# Side-chain swaps in a minibinder against an MBL fold metallo-hydrolase

The target is an MBL fold metallo-hydrolase.

Target sequence: MSQDAKAPPAADAASLPQPPRSEDLPEGLRLVLAPNPSPLTGAGTNTFLLGREEIAVIDPGPDLPAHRAAILAAAGRGRITHIFVTHAHRDHSEGVPALAAATGAQVLGFGDALAGRSAVMQRLAAEGGAGGGEGLDLGFRPDRQLADGETVSRDEWSLTAHHTPGHAGNHLSFGWGDVTFSGDVVMGWSTTLISPPDGDLADYFRSLDRLTALAPVRLFPAHGPAIDAPLPRLAELAAHRRQRTAQILAALRDGAPSDAAALAARIYDVPPQLLPAATRNVFAHLVALSTLGAARPEGEITWQTRFSAD

Starting minibinder: MIEEFDEFEEEIQRQKYIAWAELQYARRLLEESDDENRKEIERMIEKLRKFIDNADDMLDFIEMFKRAQ

Co-folded model of the target and the binder:
């Protein structure tokens, strides 16, 4: 019996990592799993309800009537007064308008879907190009914009907003005592998609440092299980990205100035249809290296800029 | 073409999930082990982490490709 409990789980697609069970959640916290499973969301989006009489909802998820009904049922006799949004992707914020209309709750977030982008990523977005913007909730508008470090308090809960861009410019993590609702910045079973111009790898590294400095005892991601050992996981995520950055920098040192596409073709062995995606991945690293002074762009950074090692 | 990557994506996810489960098991073994086996368990953990990281890169590329269609 105990030996079987320690064996690896059976391999099948239905065994995606699950959110925390109700009995494993702290007092005053409930979770409603959205019915939107996918490779990126795992078993779906974790919508959190905090408090009993005056309830904060964190990330109401996709605009699915069944999920909204489950959120309202989980509130029970309590009143949903606040809707906190980690970031304006459809699987987190799309359900906001319908939930706000049903409850009268105040909607809080950093800003709209384009808020908080770094200057280089704003410029790249204005240039245009293939990709980017997928999954954004361009209609998202908070009633109240939260500043980095701002605390919102009610009788049963107090949440502190931490601006943690990288995955999205408008991304907030929410501190609740010694735990943090980390949205999509940190997940236990998967890395986070960083796709320019929506994502910025230099911002992502700073956000990991920010979360490390907060020293939370536990993280609650918007997808999958809770993270019971945050500091080791934060270090793993940073190390993975730094290893890729080092590969790219080494490739620049061994050759002539190169654009992201040429480097991606050297570094990744992928079908041709995936080379544009691999190029965007390499480009994110090149921009971050330039921010750190380790790579030099030839002129202004555009999608086609060649880079050299500094 | 997109349907072809669906099967490929599902297989990568399956292998990633197996490796993730094995990684959790190896971490428990490391906590419970005496010092005699620690280095080999740590080597196994590092290999599993690298496999998972590479799987995540490929899954990201497939997702970006699908969204660009």
């Amino acid at each position: 019996m105990s030996q079987d409990a320690k064996a690896p789980p059976a391999a099948d697609a239905a065994s995606l990592p699950q959110p925390p069970r109700s009995e494993d959640l702290p007092e005053g916290l409930r979770l409603v799993l959205a019915p939107n499973p996918s490779p990126l969301t795992g078993a779906g989006t974790n919508t959190f309800l905090l408090g009993r009489e005056e309830i904060a909802v964190i990330d109401p998820g996709p605009d699915l009537p069944a999920h909204r009904a489950a959120i309202l049922a989980a509130a029970g006799r309590g009143r949903i007064t606040h809707i906190f949004v980690t970031h304006a992707h459809r699987d987190h914020s799309e359900g906001v308008p319908a939930l706000a209309a049903a409850t009268g709750a105040q909607v809080l977030g950093f800003g709209d879907a384009l808020a908080g982008r770094s200057a280089v990523m704003q410029r790249l977005a204005a240039e245009g190009g293939a990709g980017g913007g997928e999954g954004l909730d361009l209609g998202f508008r908070p009633d109240r914009q939260l500043a980095d470090g701002e605390t919102v308090s009610r009788d049963e809960w107090s949440l502190t907003a931490h601006h943690t861009p990288g995955h999205a410019g408008n991304h907030l993590s929410f501190g609740w005592g010694d735990v943090t609702f980390s949205g999509d910045v940190v997940m236990g079973w998967s890395t986070t998609l960083i796709s320019p111009p929506d994502g910025d790898l230099a911002d992502y590294f700073r956000s990991l440092d920010r979360l490390t400095a907060l020293a939370p005892v536990r993280l609650f991601p918007a997808h999958g299980p809770a993270i019971d050992a945050p500091l080791p996981r934060l270090a793993e995520l940073a190390a993975h990205r730094r290893q890729r950055t080092a590969q790219i920098l080494a490739a620049l040192r061994d050759g002539a100035p190169s654009d992201a596409a040429a480097l991606a073709a050297r570094i990744y062995d992928v079908p041709p249809q995936l080379l544009p995606a691999a190029t965007r991945n390499v480009f994110a690293h090149l921009v971050a290296l330039s921010t750190l002074g380790a790579a030099r762009p030839e002129g202004e950074i555009t999608w086609q800029t060649r880079f050299s090692a500094d | 073409m997109i349907e072809e990557f669906d099967e490929f994506e599902e297989e990568i996810q399956r292998q990633k999930y197996i490796a993730w489960a094995e990684l959790q098991y190896a971490r428990r073994l490391l906590e419970e082990s005496d010092d005699e086996n620690r280095k080999e368990i740590e080597r196994m953990i590092e290999k599993l982490r690298k496999f998972i990281d590479n799987a995540d890169d490929m899954l990201d590329f497939i997702e970006m490709f699908k969204r660009a269609q």

All structures and outcomes here are computed predictions, and none has been measured.

Candidate 1. The swaps are Q13W, R28E and M64Y. In the binder's first helix, Gln13 rests on target Pro39 and Arg28 has no steady partner; in its second, Met64 touches target Leu193, Ser195 and Ala277. With these swaps, the complex is predicted to form less readily than with the starting design, which remains the template, the best design so far. Trp13 adds contact with target Trp189, while Tyr64 loses Ala277. A rigid ring may fit where methionine lay less well than a flexible chain does, though no swap can be blamed individually.

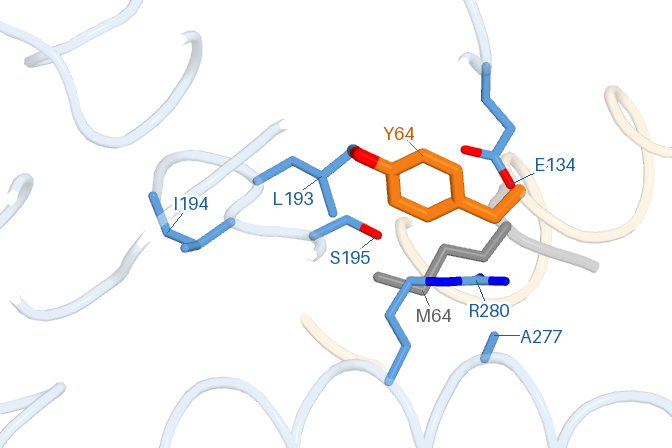
M64Y is shown with target residues including Leu193, Ser195 and Ala277, with the old side chain gray, the new one orange and the target's residues blue. Dashes in these pictures mark polar contacts in a single prediction; the text goes by what most predictions agree on, which may be fewer bonds.

Candidate 2. Y25E replaces a first-helix tyrosine that has no lasting contact with the target. In this variant, predicted recognition of the target is intact, and the template stays. Glu25 finds no partner either, which probably explains why trading a ring for a charge matters so little.

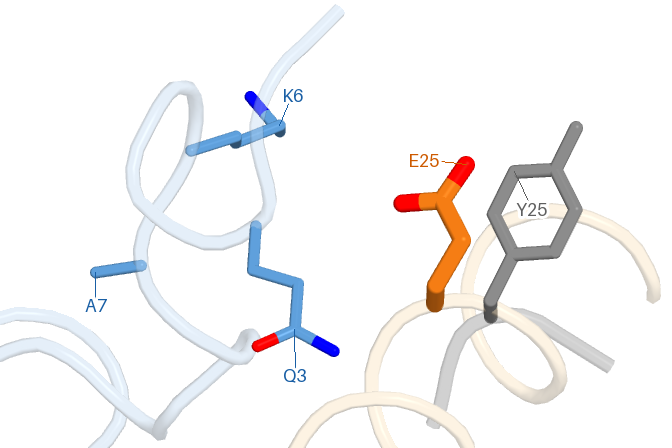
Y25E is shown with target Gln3, Lys6 and Ala7.

Candidate 3. R28E comes with F65R and R67Y. Binder Arg28 is free of the target, Phe65 lies against target Gln273 and Leu274, and Arg67 touches target Glu134 and hydrogen-bonds to its backbone. Predicted binding goes down, and the swaps are dropped. Tyr67 spreads across target Gly132, Glu134, Leu193, Ser195 and Arg280, but gives up the bond to Glu134. Arg65 only grazes Leu274 and Ala277. The tyrosine's broader reach does not rescue the set, and the cost cannot be assigned to one swap.

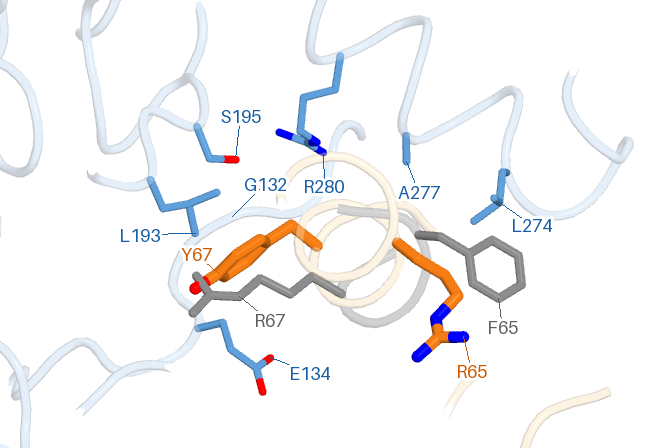
R67Y and F65R are shown with target Glu134, Leu193, Leu274 and Arg280, the old binder laid onto the new pose.

Candidate 4. The swaps are I18L, R28V and F61E. Binder Ile18 brushes target Ala11 and Arg28 has no partner, while Phe61, in the second helix, nestles among target Tyr268, Val270, Leu274, Ala277, Ala278 and Asn281. When these swaps are introduced, the modelled complex is far weaker, so the template holds. The binder shifts, and Glu61 keeps only Tyr268, to which it hydrogen-bonds. Leu18 and Val28 make no steady contact. The likeliest cause, though not isolated, is placing a carboxylate in a largely nonpolar pocket that cannot replace its surrounding water.

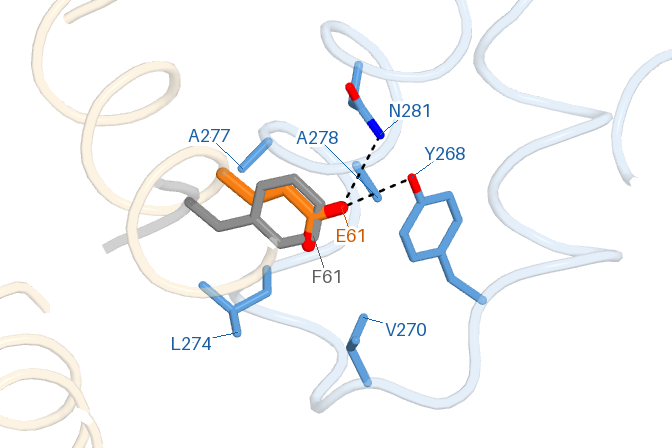
F61E is shown with target Tyr268, Val270, Leu274, Ala277, Ala278 and Asn281.

Candidate 5. A21Q accompanies D53N and D56S. Binder Ala21 has no target contact. In the second helix, Asp53 hydrogen-bonds to target His240, and Asp56 to target Ser190 and Thr191. Relative to the template, the swaps leave the predicted association essentially unaltered and are not adopted. Gln21 stays unengaged, Asn53 bonds to target Glu236, and Ser56 keeps the bond to Ser190. Binder Asp57 trades a salt bridge with target Arg244 for a hydrogen bond to Thr191. Gains and losses in this polar network appear to cancel.

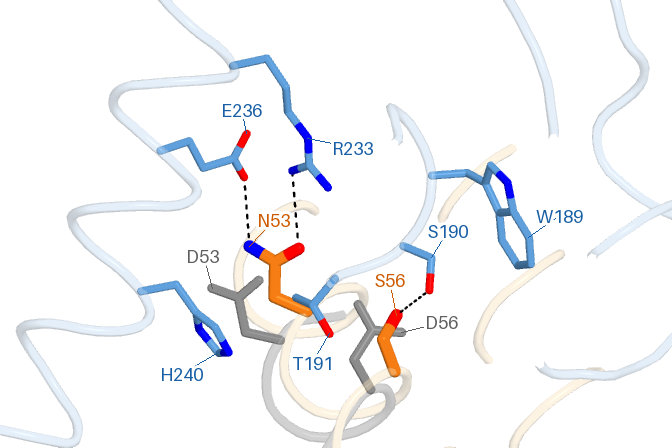
D56S and D53N are shown with target Ser190, Thr191, Glu236 and His240.

Candidate 6. F65N replaces the binder's ring beside target Gln273 and Leu274 with a small amide. This binder should bind about as avidly as the template, which is retained. The pose shifts, and Asn65 touches only Leu274. The aromatic ring seems dispensable, despite its contacts.

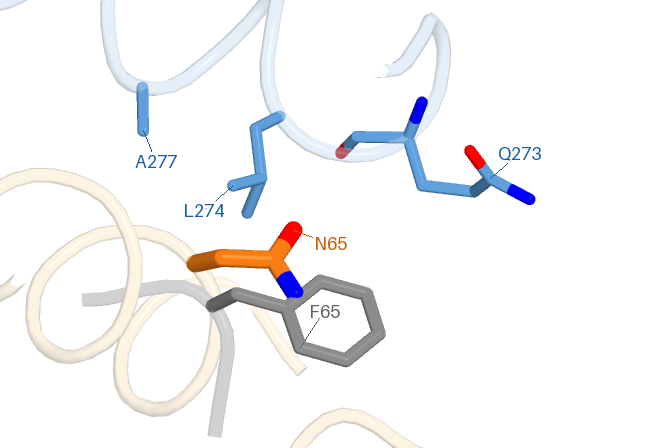
F65N is shown with target Gln273, Leu274 and Ala277.

Candidate 7. F61L changes the binder residue in the pocket lined by target Tyr268, Val270, Leu274, Ala277, Ala278 and Asn281. If the binder undergoes this swap, its complex is expected to form more readily, and the variant becomes the template. Leu61 touches just Tyr268, Ala277 and Ala278, so more contact is not the explanation. Leucine keeps the site nonpolar, unlike glutamate, and may settle against the alanines more comfortably than the larger ring.

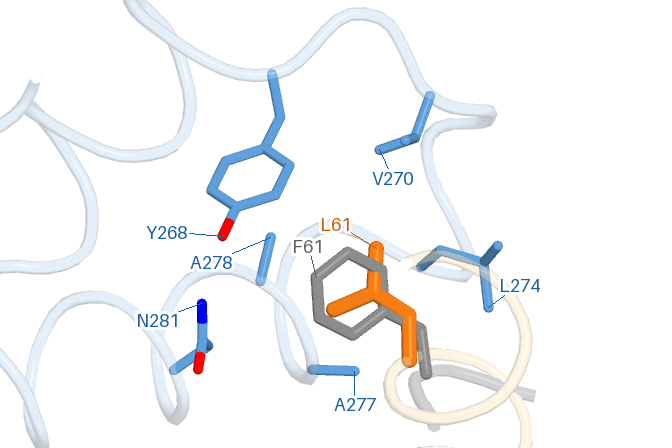
F61L is shown with target Tyr268, Val270, Leu274, Ala277, Ala278 and Asn281.

Candidate 8. The swaps are R14Y, K16Q and L61E. Binder Arg14 has no steady partner, Lys16 lies on target Trp189 and hydrogen-bonds to Ser190, and Leu61 sits against target Tyr268, Ala277 and Ala278. Predicted recognition is far poorer, and the template is kept. The variant cannot be placed on the target with confidence, so its contacts are unknown. Glu61, shared with candidate 4, is the leading suspect, although again it does not come alone.

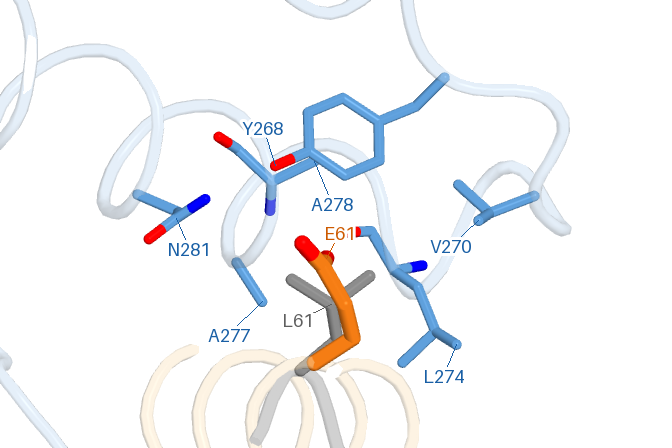
L61E is shown with target Tyr268, Ala277 and Ala278, the variant laid onto the earlier design's pose.

Candidate 9. E32S and D34R alter the end of the binder's first helix and the following loop, neither in steady contact with the target. M64H alters the methionine now touching target Leu193, Ser195, Ala277 and Arg280. Computed binding falls sharply, and all are discarded. His64 hydrogen-bonds to Ser195 but leaves Leu193, as does binder Asp60. As with tyrosine, a ring may suit position 64 poorly. Ser32 and Arg34 stay off the target but could contribute by disturbing the binder's own turn.

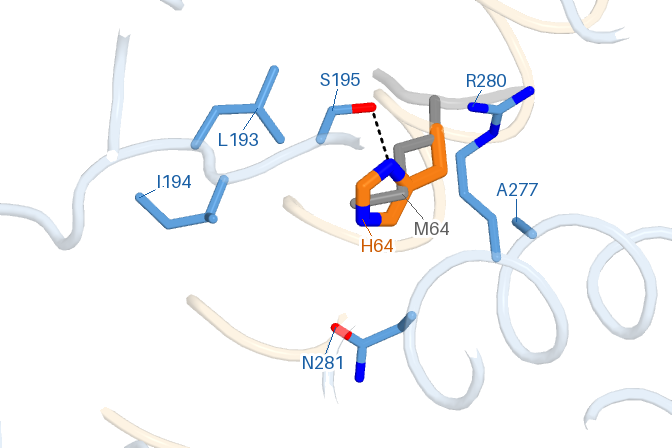
M64H is shown with target Leu193, Ser195, Ala277 and Arg280.

Candidate 10. E63Y replaces a second-helix glutamate that leans on target Leu40. With this swap, the modelled complex is about as tight as before, and the template stands. Tyr63 keeps Leu40 and reaches target Glu134 and Leu193, while binder Met64 loses target Arg280. A ring is a reasonable partner for leucines, but the extra contact brings no clear gain here.

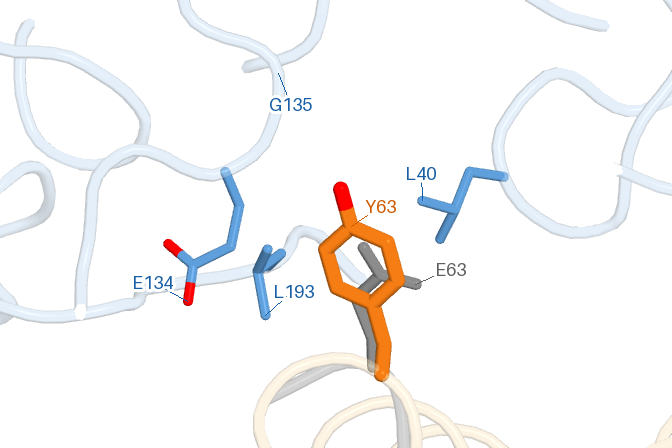
E63Y is shown with target Leu40, Glu134, Gly135 and Leu193.

Candidate 11. Y25L changes a binder tyrosine that, in this template, just skims target Lys6 and Ala7. The swap does not appreciably alter the predicted association and is set aside. Leu25 has no steady contact. Since glutamate is tolerated too, this position probably lies outside the working interface.

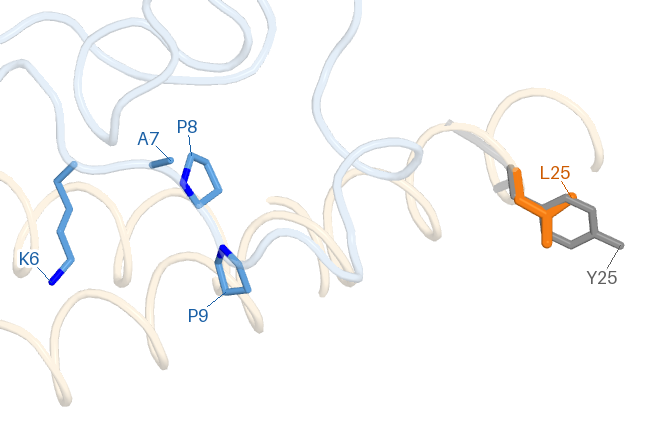
Y25L is shown with target Lys6, Ala7, Pro8 and Pro9.

Candidate 12. N37L changes a residue early in the binder's second helix that makes no lasting target contact. The variant is expected to bind as avidly as the template, which continues unchanged. Leu37 also meets nothing, so its nonpolar surface presumably has nothing to contribute. A new hydrogen bond between binder Glu4 and target Gln273 has no evident effect.

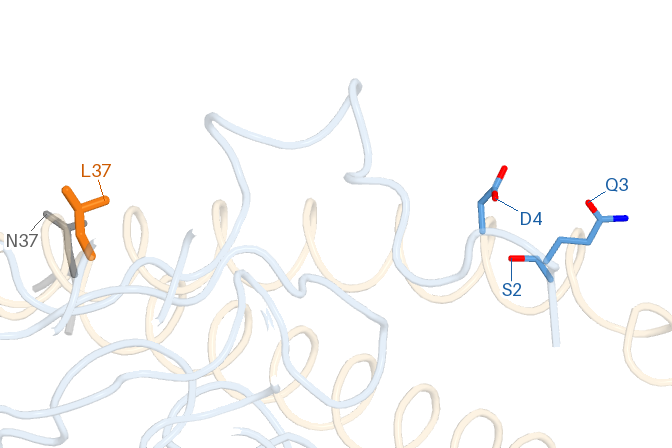
N37L is shown with target Ser2, Gln3 and Asp4.

Candidate 13. D53N, D56S and E63Y are made together. Binder Asp53 touches target His240, Asp56 hydrogen-bonds to target Ser190 and Thr191, and Glu63 rests on target Leu40. The complex is predicted to form more readily, and this becomes the template. The pose shifts: Asn53 bonds to target Arg233 and Glu236, Ser56 holds Ser190, and Tyr63 spans Leu40, Glu134 and Leu193. Binder Asp57 again exchanges target Arg244 for Thr191. An amide can both donate and accept hydrogen bonds, which suits a site between opposite charges, and removing acids may ease repulsion from the target's glutamates. These swaps brought no gain in candidates 5 and 10, so the benefit seems to depend on their combination, perhaps with Leu61 as well.

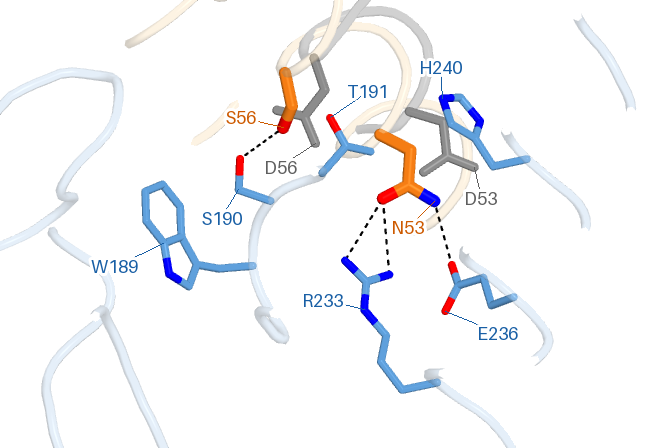
D56S and D53N are shown with target Ser190, Thr191, Arg233, Glu236 and His240.

Candidate 14. K16Q removes the first-helix lysine that lies along target Trp189 and hydrogen-bonds to Ser190. Predicted recognition is preserved, and the template keeps its lysine. Gln16 bonds to Trp189 instead, and binder Arg49 gains bonds to the backbone of target Gly188 and Trp189, which may compensate. The positive charge appears unnecessary, adding to the suspicion of Glu61 in candidate 8.

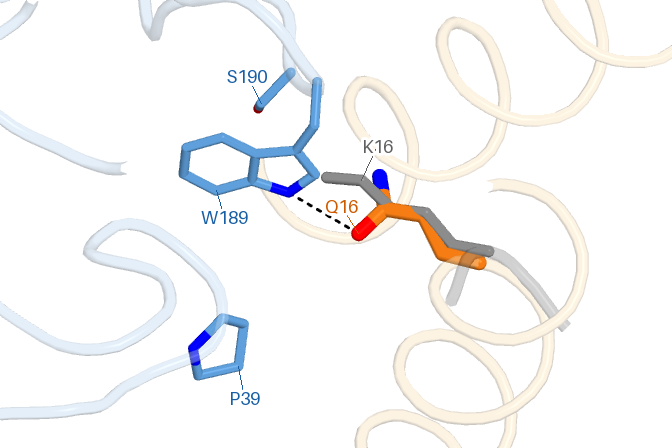
K16Q is shown with target Pro39, Trp189 and Ser190.

Candidate 15. M64Q replaces the binder methionine that now meets target Leu193, Ala277 and Arg280. Computed binding stays put, as does the template. Gln64 keeps Leu193 and Ala277, lets go of Arg280 and hydrogen-bonds to Ser195. Tyrosine lost Ala277 and histidine lost Leu193, so a slender, flexible chain that reaches both may matter more than a nonpolar one.

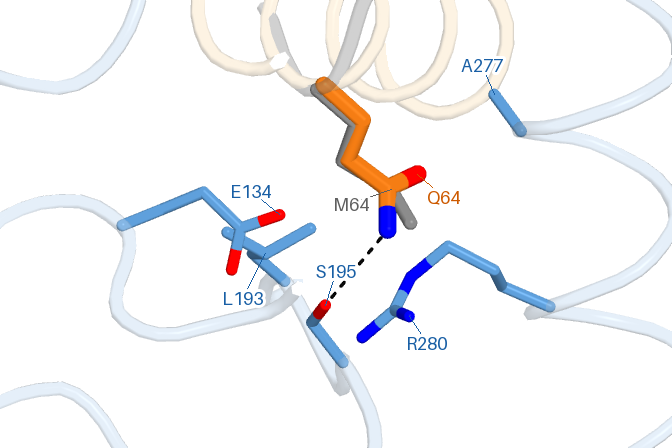
M64Q is shown with target Leu193, Ser195, Ala277 and Arg280.

Candidate 16. D57H replaces the second-helix aspartate that hydrogen-bonds to target Thr191 and His240. When it is introduced, the predicted complex is much weaker, and the swap is rejected. His57 abandons both partners, bonding to target Tyr268 and touching Asn281 instead. Because this swap stands alone, the loss belongs to position 57. A compact carboxylate probably suits this polar site, near target Arg241 and Arg244, far better than a larger, mostly neutral ring.

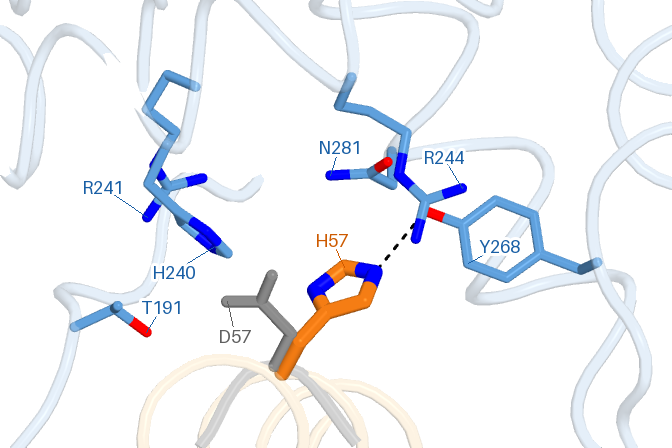
D57H is shown with target Thr191, His240, Arg244, Tyr268 and Asn281.

Candidate 17. Y17F removes the hydroxyl from a first-helix ring lying on target Leu16 and Pro17. This binder should bind about as avidly as the template, and the swap is not kept. Phe17 retains those contacts and adds target Pro39 and Trp189, while binder Leu59 loses Pro39. The hydroxyl seems to contribute little.

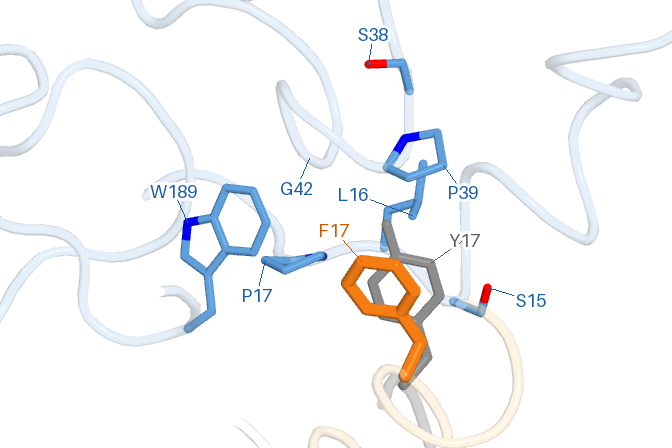
Y17F is shown with target Leu16, Pro17, Pro39 and Trp189.

The best design overall is candidate 13, carrying D53N, D56S, F61L and E63Y. It is predicted to bind far better than the starting design, with a confidently modelled interface.

Final minibinder: MIEEFDEFEEEIQRQKYIAWAELQYARRLLEESDDENRKEIERMIEKLRKFINNASDMLDLIYMFKRAQ

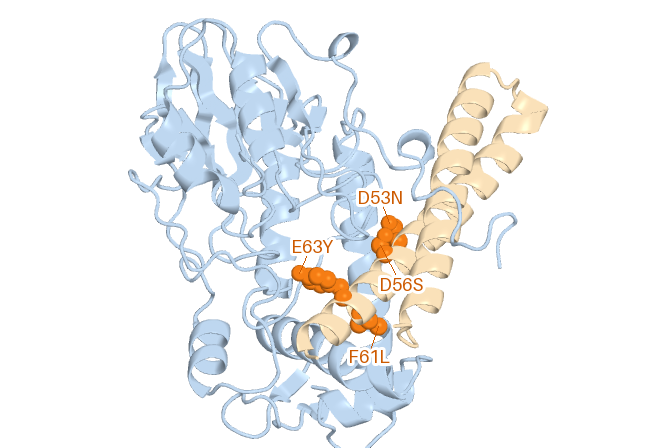
The final complex is shown with the target pale blue, the binder pale orange and the side chains that differ from the start as orange spheres.

Against this target, the predictions favor a second helix that pairs a nonpolar anchor with a polar network. The anchor is binder position 61, where leucine does better than phenylalanine against target Tyr268, Ala277 and Ala278. The network relies on binder Asp57, bonded to target Thr191 and His240. Neutral, polar Asn53 and Ser56 are favored in combination with Tyr63, which covers target Leu40 and Leu193. Position 64 accepts a flexible methionine or glutamine between target Leu193 and Ala277.

On the first helix, position 16 takes lysine or glutamine beside target Trp189, and position 17 takes tyrosine or phenylalanine. Binder Phe5, Trp20 and Arg49 also contact the target, but their importance is untested. The swaps made alone at positions 25, 37 and 65 change little. The predictions argue most directly against histidine at 57. They also disfavor glutamate at 61 and, more tentatively, rings at 64, although these appear only alongside other swaps.